# Tuning a minibinder for the Vagococcus glycine cleavage system H protein

The target is the glycine cleavage system H protein from Vagococcus.

Target sequence: MTFPKELTYTADHEWIKFSDEGKTALIGITEFAQSQLGDIVYIGLPEVDETVSAEDSIADIESVKSVSDIFTPVSGTVSKINEELEESPELVNSDPYGAWLFEISDITEVQAETLSAAEYEKLVAEEE

Starting binder: SLARELADRIFRENLAIVRELLRIYNDEIKARIEAEGGPSEKERRERVRRERRAETSRILSEIIAAYEAQ

Backbone model:
């Protein structure tokens, strides 16, 4: 199980990759989250130009076992979606840290609770 | 049981087909809701999302039940 150190995490098993300036962020789900979901069959992505607030549920992942809401950890505007996941949602299973879901730009707020890789790894270990 | 193990394997080997079917049905839902229109883009987006999620869950349940009935 890997926990890339350059990423920021949430207790809801999202990862955040901030740009160098902190004005944009890529959002995805962790290796742990995809392992708990199992085989992913559909991903509902937000729409580009949608304005979102931190902690909103703006996307969802459906697997053979369950449905998971995906929350944005930041407020801003959806500037990109990963369109490859519309045809190949299984990329989240095989490459969770490469298979980003959406990008938020014009960030105005970051949710209060975020985790470093070390803090997230400890959270995962306690849940297992 | 061996029959259940075989059914599970066949289902997993056909996941690409399941994904394709789900994509088609969800595109149809979006097209229908866009054609119906609505009071705002935000409300249309939320309706699309809600109805897609419900239909995907329903379809998966039916597919899994069909495999288990064999």
């Amino acid at each position: 199980m890997t926990f890339p150190k350059e990423l920021t995490y949430t207790a809801d098993h999202e990862w955040i990759k901030f740009s160098d300036e902190g004005k944009t962020a890529l959002i995805g789900i962790t290796e742990f989250a995809q392992s708990q979901l199992g085989d992913i069959v559909y991903i509902g992505l937000p729409e580009v130009d949608e304005t979102v607030s931190a902690e909103d549920s703006i996307a969802d992942i459906e697997s053979v076992k369950s449905v998971s809401d995906i929350f944005t950890p930041v407020s801003g505007t959806v500037s990109k979606i990963n369109e490859e996941l519309e045809e190949s949602p299984e990329l989240v299973n095989s490459d969770p840290y490469g298979a980003w879901l959406f990008e938020i730009s014009d960030i105005t707020e970051v949710q209060a609770e975020t985790l470093s890789a070390a803090e997230y790894e400890k959270l995962v270990a306690e849940e297992e | 049981s061996l029959a259940r193990e075989l059914a599970d394997r066949i289902f997993r080997e056909n996941l690409a087909i399941v994904r394709e079917l789900l994509r088609i049905y969800n595109d149809e839902i979006k097209a229908r809701i866009e054609a119906e229109g609505g009071p705002s883009e935000k409300e249309r987006r939320e309706r699309v999302r809600r109805e897609r999620r419900a239909e995907t869950s329903r379809i998966l349940s039916e597919i899994i039940a069909a495999y288990e009935a064999q």

Every structure and binding change here is a computational prediction, unconfirmed by measurement.

## Trial 1: R12Q + P39G

The binder's Arg12, on helix 1, grazes target Asp39, while its loop residue Pro39 makes no lasting contact. The pair is predicted to help binding and becomes the parent, the design that subsequent mutations build on.

Gln12 also just brushes Asp39, and Gly39 stays clear. Elsewhere, binder Val18 and Leu22 gain packing on target Val41 and Tyr42, respectively. Better seating may explain the gain, but neither mutation can be credited alone.

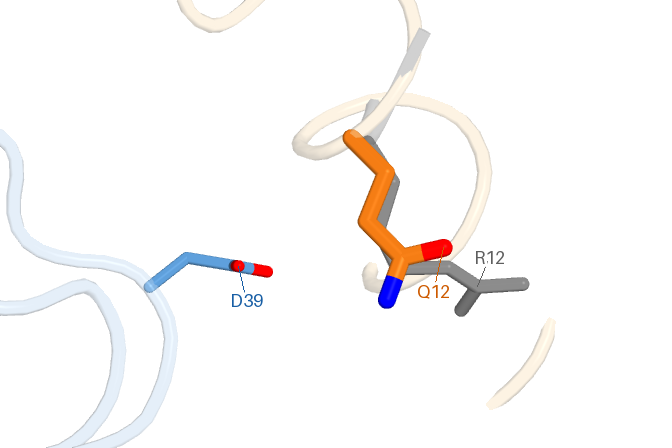
R12Q beside target Asp39, with the old side chain gray, the new one orange and target residues blue. Dashes in these pictures mark polar contacts in a single prediction; the discussion ignores those that don't recur across predictions.

## Trial 2: R23D + N26Y + E41A

In the parent, Arg23 rests on target Glu87, Asn26 hydrogen-bonds to target Tyr42, and Glu41 sits near the like-charged target Glu47. Under these mutations, predicted affinity drops sharply.

No reliable bound arrangement emerges. Putting aspartate beside target acids, or crowding Tyr42, could outweigh any relief from removing Glu41.

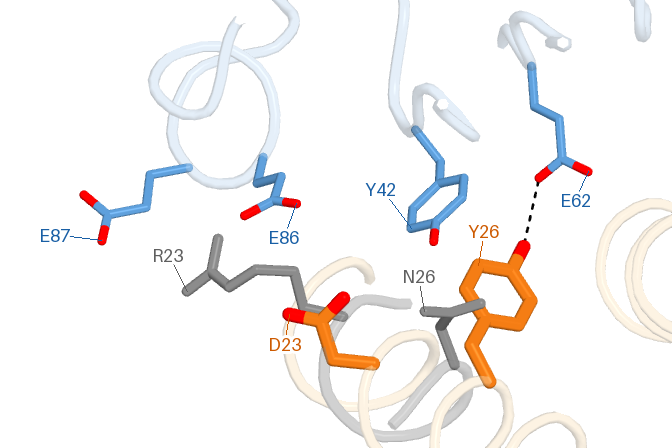
N26Y and R23D with target Tyr42, Glu62, Glu86 and Glu87.

## Trial 3: N26F

This mutation changes only binder Asn26, which nestles against target Tyr42 and hydrogen-bonds to it. With N26F in place, modelled binding is far weaker than the parent's.

The binder cannot be placed with confidence. Phenylalanine cannot make the hydrogen bond, and its ring may be too large here.

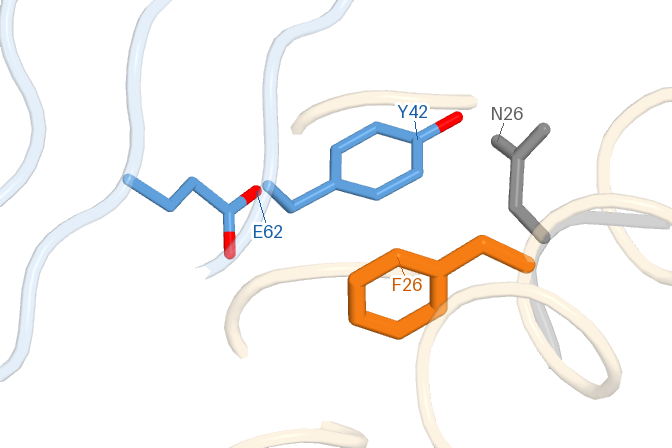
N26F with target Tyr42 and Glu62.

## Trial 4: R23N

Binder Arg23 reaches from helix 1 to target Glu87. The computed outcome of R23N is a less stable complex.

Asn23 hydrogen-bonds to the backbone of target Glu86 but gives up Glu87. A long, positive side chain probably suits this acidic patch better.

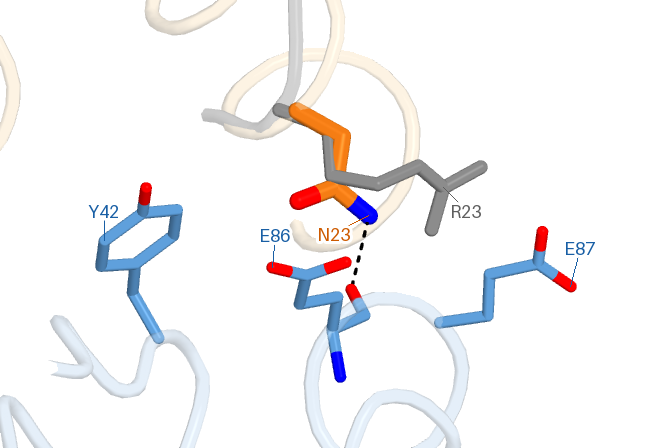
R23N with target Tyr42, Glu86 and Glu87.

## Trial 5: R45K

Let's talk about R45K, on helix 2, where binder Arg45 forms a salt bridge with target Glu50. It is predicted to help binding and is carried forward.

Lys45 keeps that bridge, while binder Arg49 loses a hydrogen bond to target Ser57. These contacts don't explain the gain.

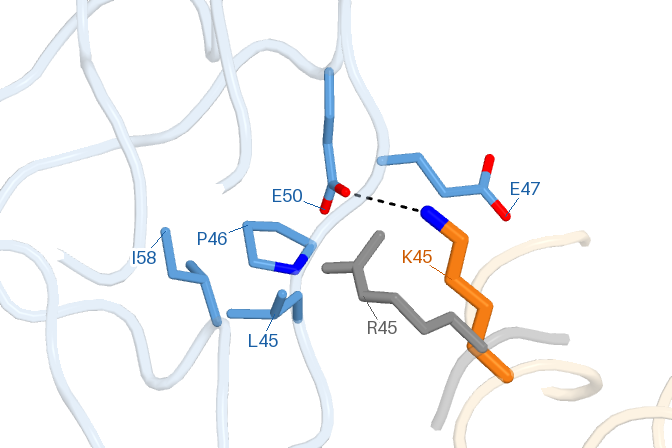
R45K with target residues including Glu47 and Glu50.

## Trial 6: L15W + R52H

Binder Leu15 lies against target Asp39 and Val64. Binder Arg52 leans on target Tyr42 and bridges to Asp60 and Glu62. Under this pair, expected affinity falls steeply.

The prediction settles on no clear complex. Tryptophan may be too bulky, and the shorter, mostly neutral histidine is unlikely to preserve arginine's salt bridges.

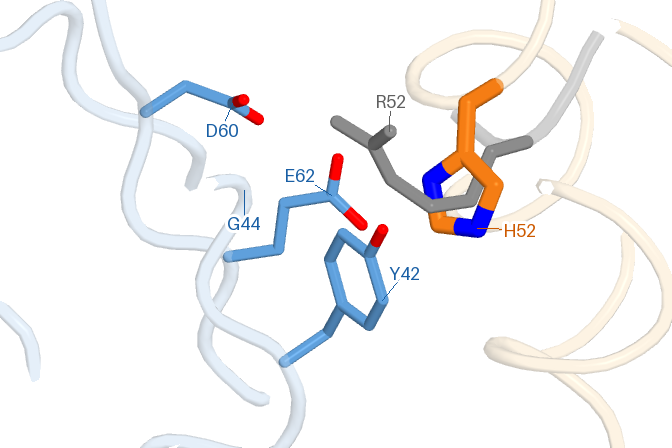
R52H with target Tyr42, Asp60 and Glu62.

## Trial 7: Q12H + R19Y + T56I

The parent's Gln12 and Thr56 hydrogen-bond to target Asp39 and Glu62, respectively. Its Arg19 bonds to the target's Ile40 backbone, touches Val41 and Pro89, and pairs with Glu90. With all three replaced, predicted binding is much weaker.

No dependable pose remains. Losing the well-connected Arg19 is a plausible cause, though this trial doesn't isolate it.

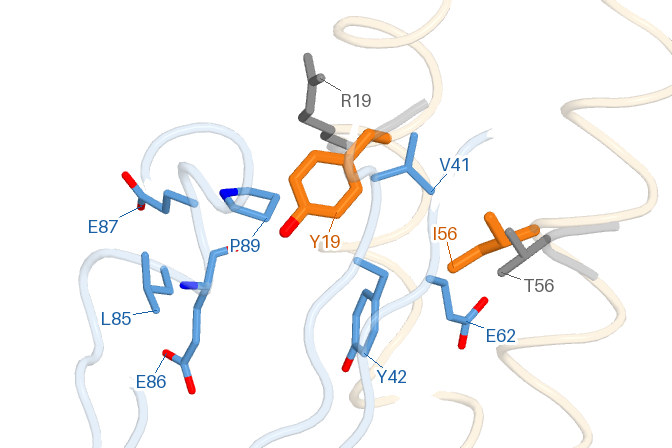
R19Y and T56I laid onto the parent's pose, with target Val41, Glu62 and Pro89.

## Trial 8: N26F + E28R + T56R

Binder Asn26 and Thr56 hydrogen-bond to target Tyr42 and Glu62, while binder Glu28 has no regular partner on the target. The modelled outcome is a greatly destabilized complex.

Its geometry is too uncertain to read. N26F was damaging alone and could account for this, so we learn little about its companions.

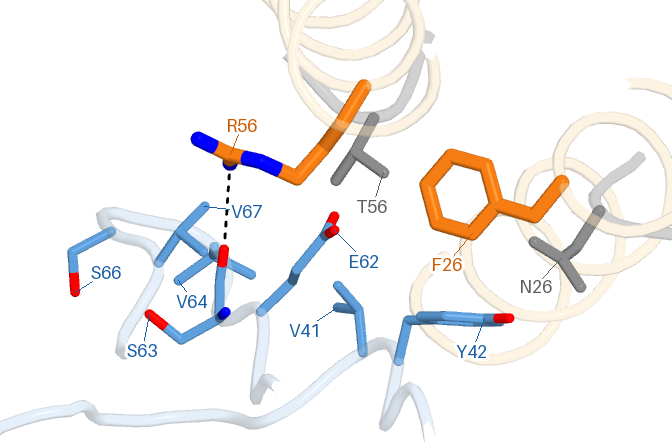
T56R and N26F with target residues including Tyr42 and Glu62.

## Trial 9: R52V + R53K

Consider the neighbouring arginines on binder helix 2. Arg52 engages target Tyr42, Asp60 and Glu62, while Arg53 bridges to target Asp60 and Asp69 and touches Val67. Replacing both is predicted to hurt binding badly.

The binder finds no convincing position. Valine removes a charge facing this acidic surface, and lysine may not reproduce arginine's broad hydrogen bonding.

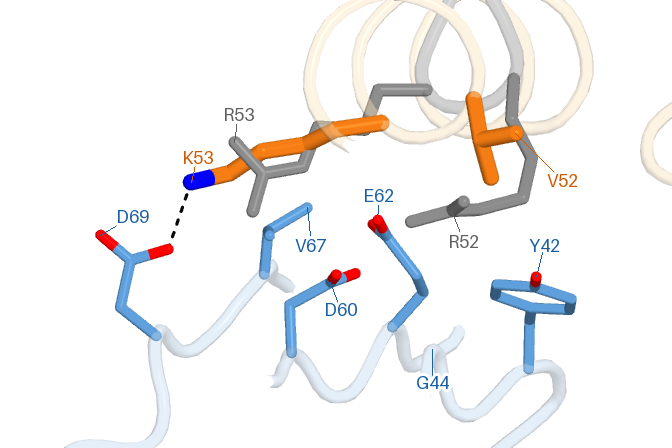
R53K and R52V with target Tyr42, Asp60, Glu62, Val67 and Asp69.

## Trial 10: R53M

Here binder Arg53, the partner of target Asp60, Asp69 and Val67, changes alone. Under R53M, computed affinity goes down.

Met53 lies against target Glu62 and Val67 but forms no salt bridges, and binder Gln12, Leu15 and Leu60 lose contacts too. Length apparently cannot substitute for charge.

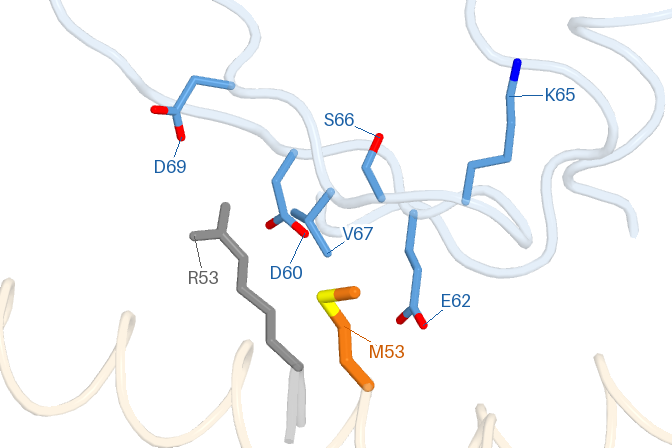
R53M with target Asp60, Glu62, Val67 and Asp69.

## Trial 11: L22M + K30R + R52Y

Binder Leu22 covers target Val41 and Tyr42, binder Lys30 has no persistent contact, and binder Arg52 meets target Tyr42, Asp60 and Glu62. With these mutations in place, expected binding is far weaker than the parent's.

No trustworthy pose results. Every variant lacking Arg52 has fared poorly, suggesting that its salt bridges matter, although each carries other mutations.

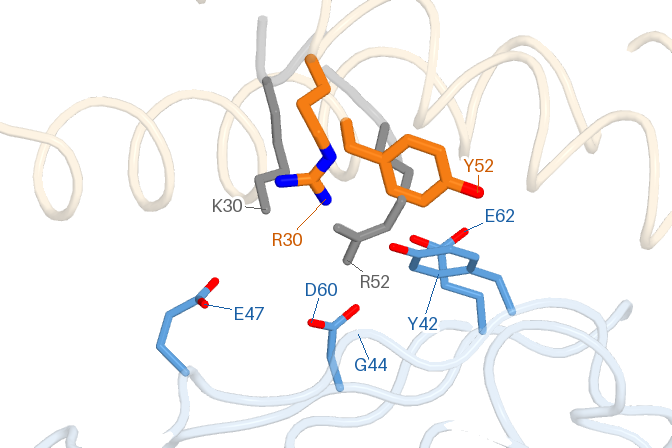
R52Y and K30R with target Tyr42, Glu47, Asp60 and Glu62.

## Trial 12: T56R

Binder Thr56 sits against target Glu62 and hydrogen-bonds to it. The predicted outcome of T56R alone is a more stable complex, making this the new parent.

Arg56 reaches target Tyr42 and forms salt bridges with Asp60 and Glu62, the likely source of the gain. The pose shifts, moving binder Leu15 from target Asp39 and Val64 onto Val41.

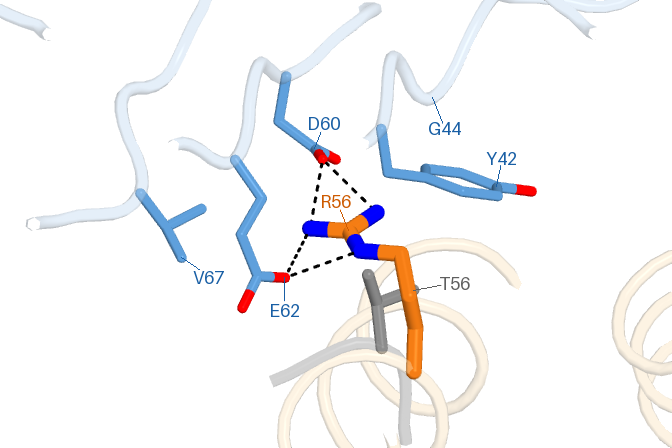
T56R with target Tyr42, Asp60 and Glu62, the old binder laid onto the new pose.

## Trial 13: L15N + L60S

Let's talk about binder Leu15 and Leu60, now resting on target Val41 and Glu62, respectively. This pair of mutations is expected to hurt binding severely.

The bound arrangement is unresolved. Both replacements are polar, so lost hydrophobic packing is a reasonable explanation.

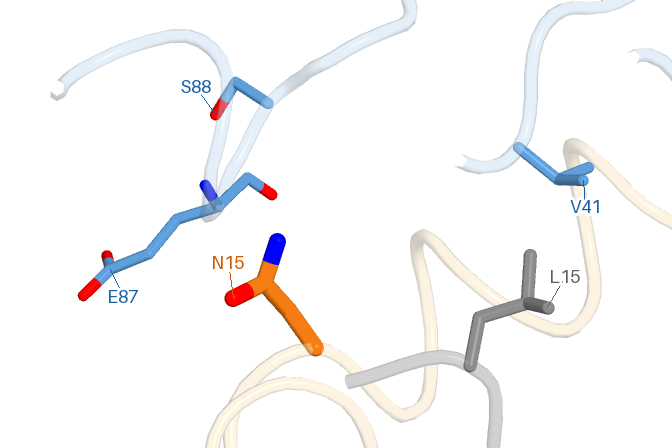
L15N laid onto the parent's pose, with target Val41, Glu87 and Ser88.

## Trial 14: R56V

Binder Arg56 contacts target Tyr42, Asp60 and Glu62. Under R56V, modelled affinity goes down a long way.

The pose shifts, and Val56 merely touches Glu62. Valine resembles threonine in size but offers neither a hydroxyl nor a charge, suggesting that this target glutamate needs a polar partner.

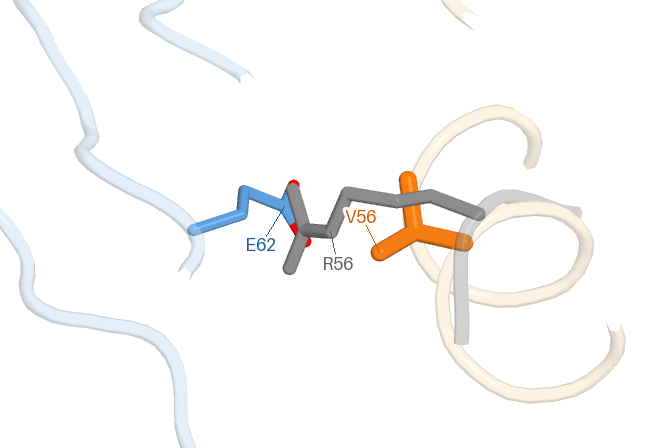
R56V with target Glu62, the old binder laid onto the new pose.

## Trial 15: V18A + E20R + R56T

The parent's Val18 and Glu20 make no sustained target contact, while its Arg56 engages target Tyr42, Asp60 and Glu62. With these mutations in place, predicted binding is stronger, and all three are kept.

Ala18 and Arg20 also stay off the target. The pose shifts, and Thr56 again hydrogen-bonds to Glu62. Binder Gln12 regains target Asp39, and binder Leu15 returns to target Asp39 and Val64. Since threonine previously trailed arginine, V18A, E20R or both probably help, perhaps through helix stability or long-range attraction to the acidic target.

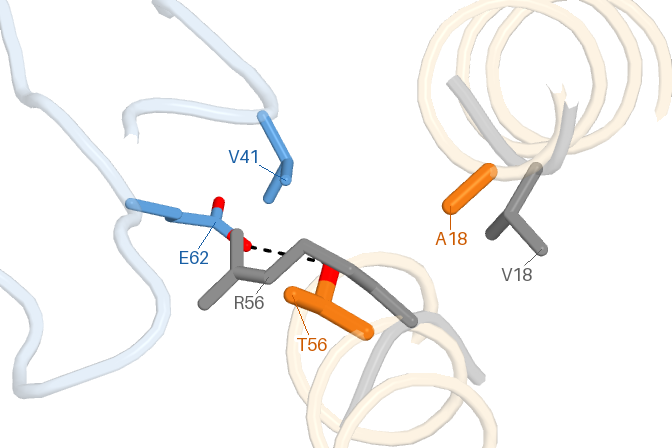
R56T and V18A with target Val41 and Glu62, the old binder laid onto the new pose.

## Trial 16: L15V

Binder Leu15 fits against target Asp39 and Val64. The computed outcome of L15V is a destabilized complex.

Val15 only skims target Asp39, Val41 and Val64, so it seems too short to fill the space.

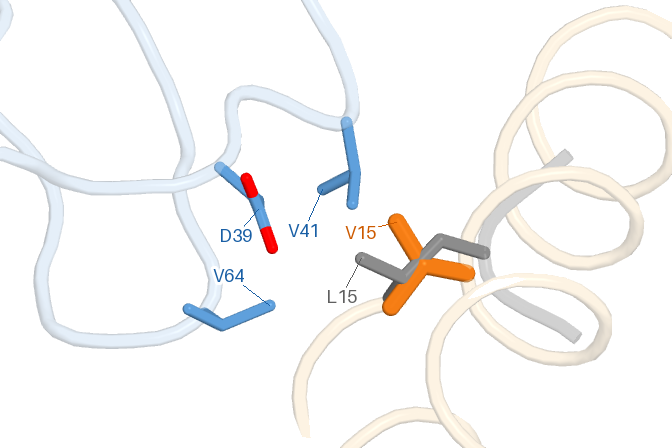
L15V with target Asp39, Val41 and Val64.

## Trial 17: R23K + L60K

Consider binder Arg23, now against target Glu86, and binder Leu60, against target Val41 and Val64. Changing both to lysine is predicted to hurt binding greatly.

Lys23 bridges to target Glu87, while Lys60 pairs with target Glu62 and bonds to the Ser63 backbone. However, position 60 leaves Val41, and binder Leu15 loses Val64. The new salt bridges may not repay the lost hydrophobic packing, though either mutation could be responsible.

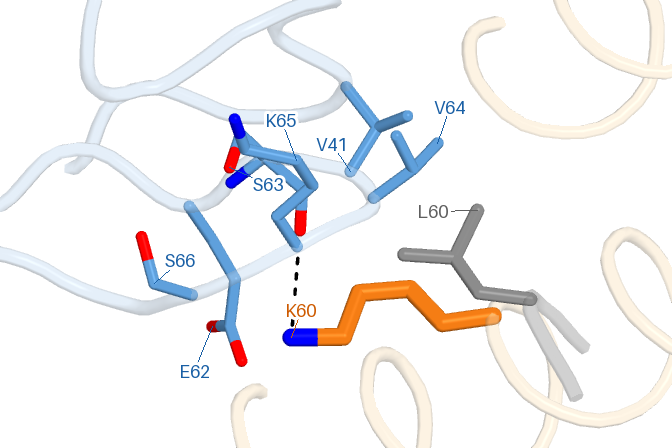
L60K with target Val41, Glu62, Ser63 and Val64.

## What this target wants

The best design comes from trial 15 and carries R12Q + V18A + E20R + P39G + R45K. It is predicted to bind far better than the start, with a confidently modelled interface.

Final binder: SLARELADRIFQENLAIARRLLRIYNDEIKARIEAEGGGSEKERKERVRRERRAETSRILSEIIAAYEAQ

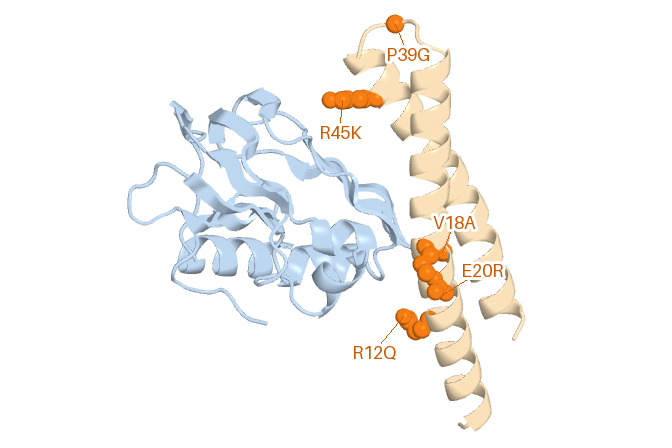
The final complex, with the target pale blue, the binder pale orange and side chains that differ from the start as orange spheres.

The predictions favor a hydrophobic centre, with binder Leu15, Leu22 and Leu60 covering target Val41, Tyr42 and Val64. Around it, they favor positive binder side chains facing target acids: Arg19 at Glu90, Arg23 at Glu86, Lys45 at Glu47, Arg52 at Glu62, and Arg53 at Asp60 and Asp69. Hydrogen bonds complete the fit, from binder Gln12, Asn26 and Thr56 to target Asp39, Tyr42 and Glu62, respectively. Arginine also suits position 56.

Single mutations in the binder argue against valine at 15 or 56, asparagine at 23, phenylalanine at 26 and methionine at 53. The predictions also favor keeping Arg19, Arg52 and Leu60, though that evidence comes only from combined mutations.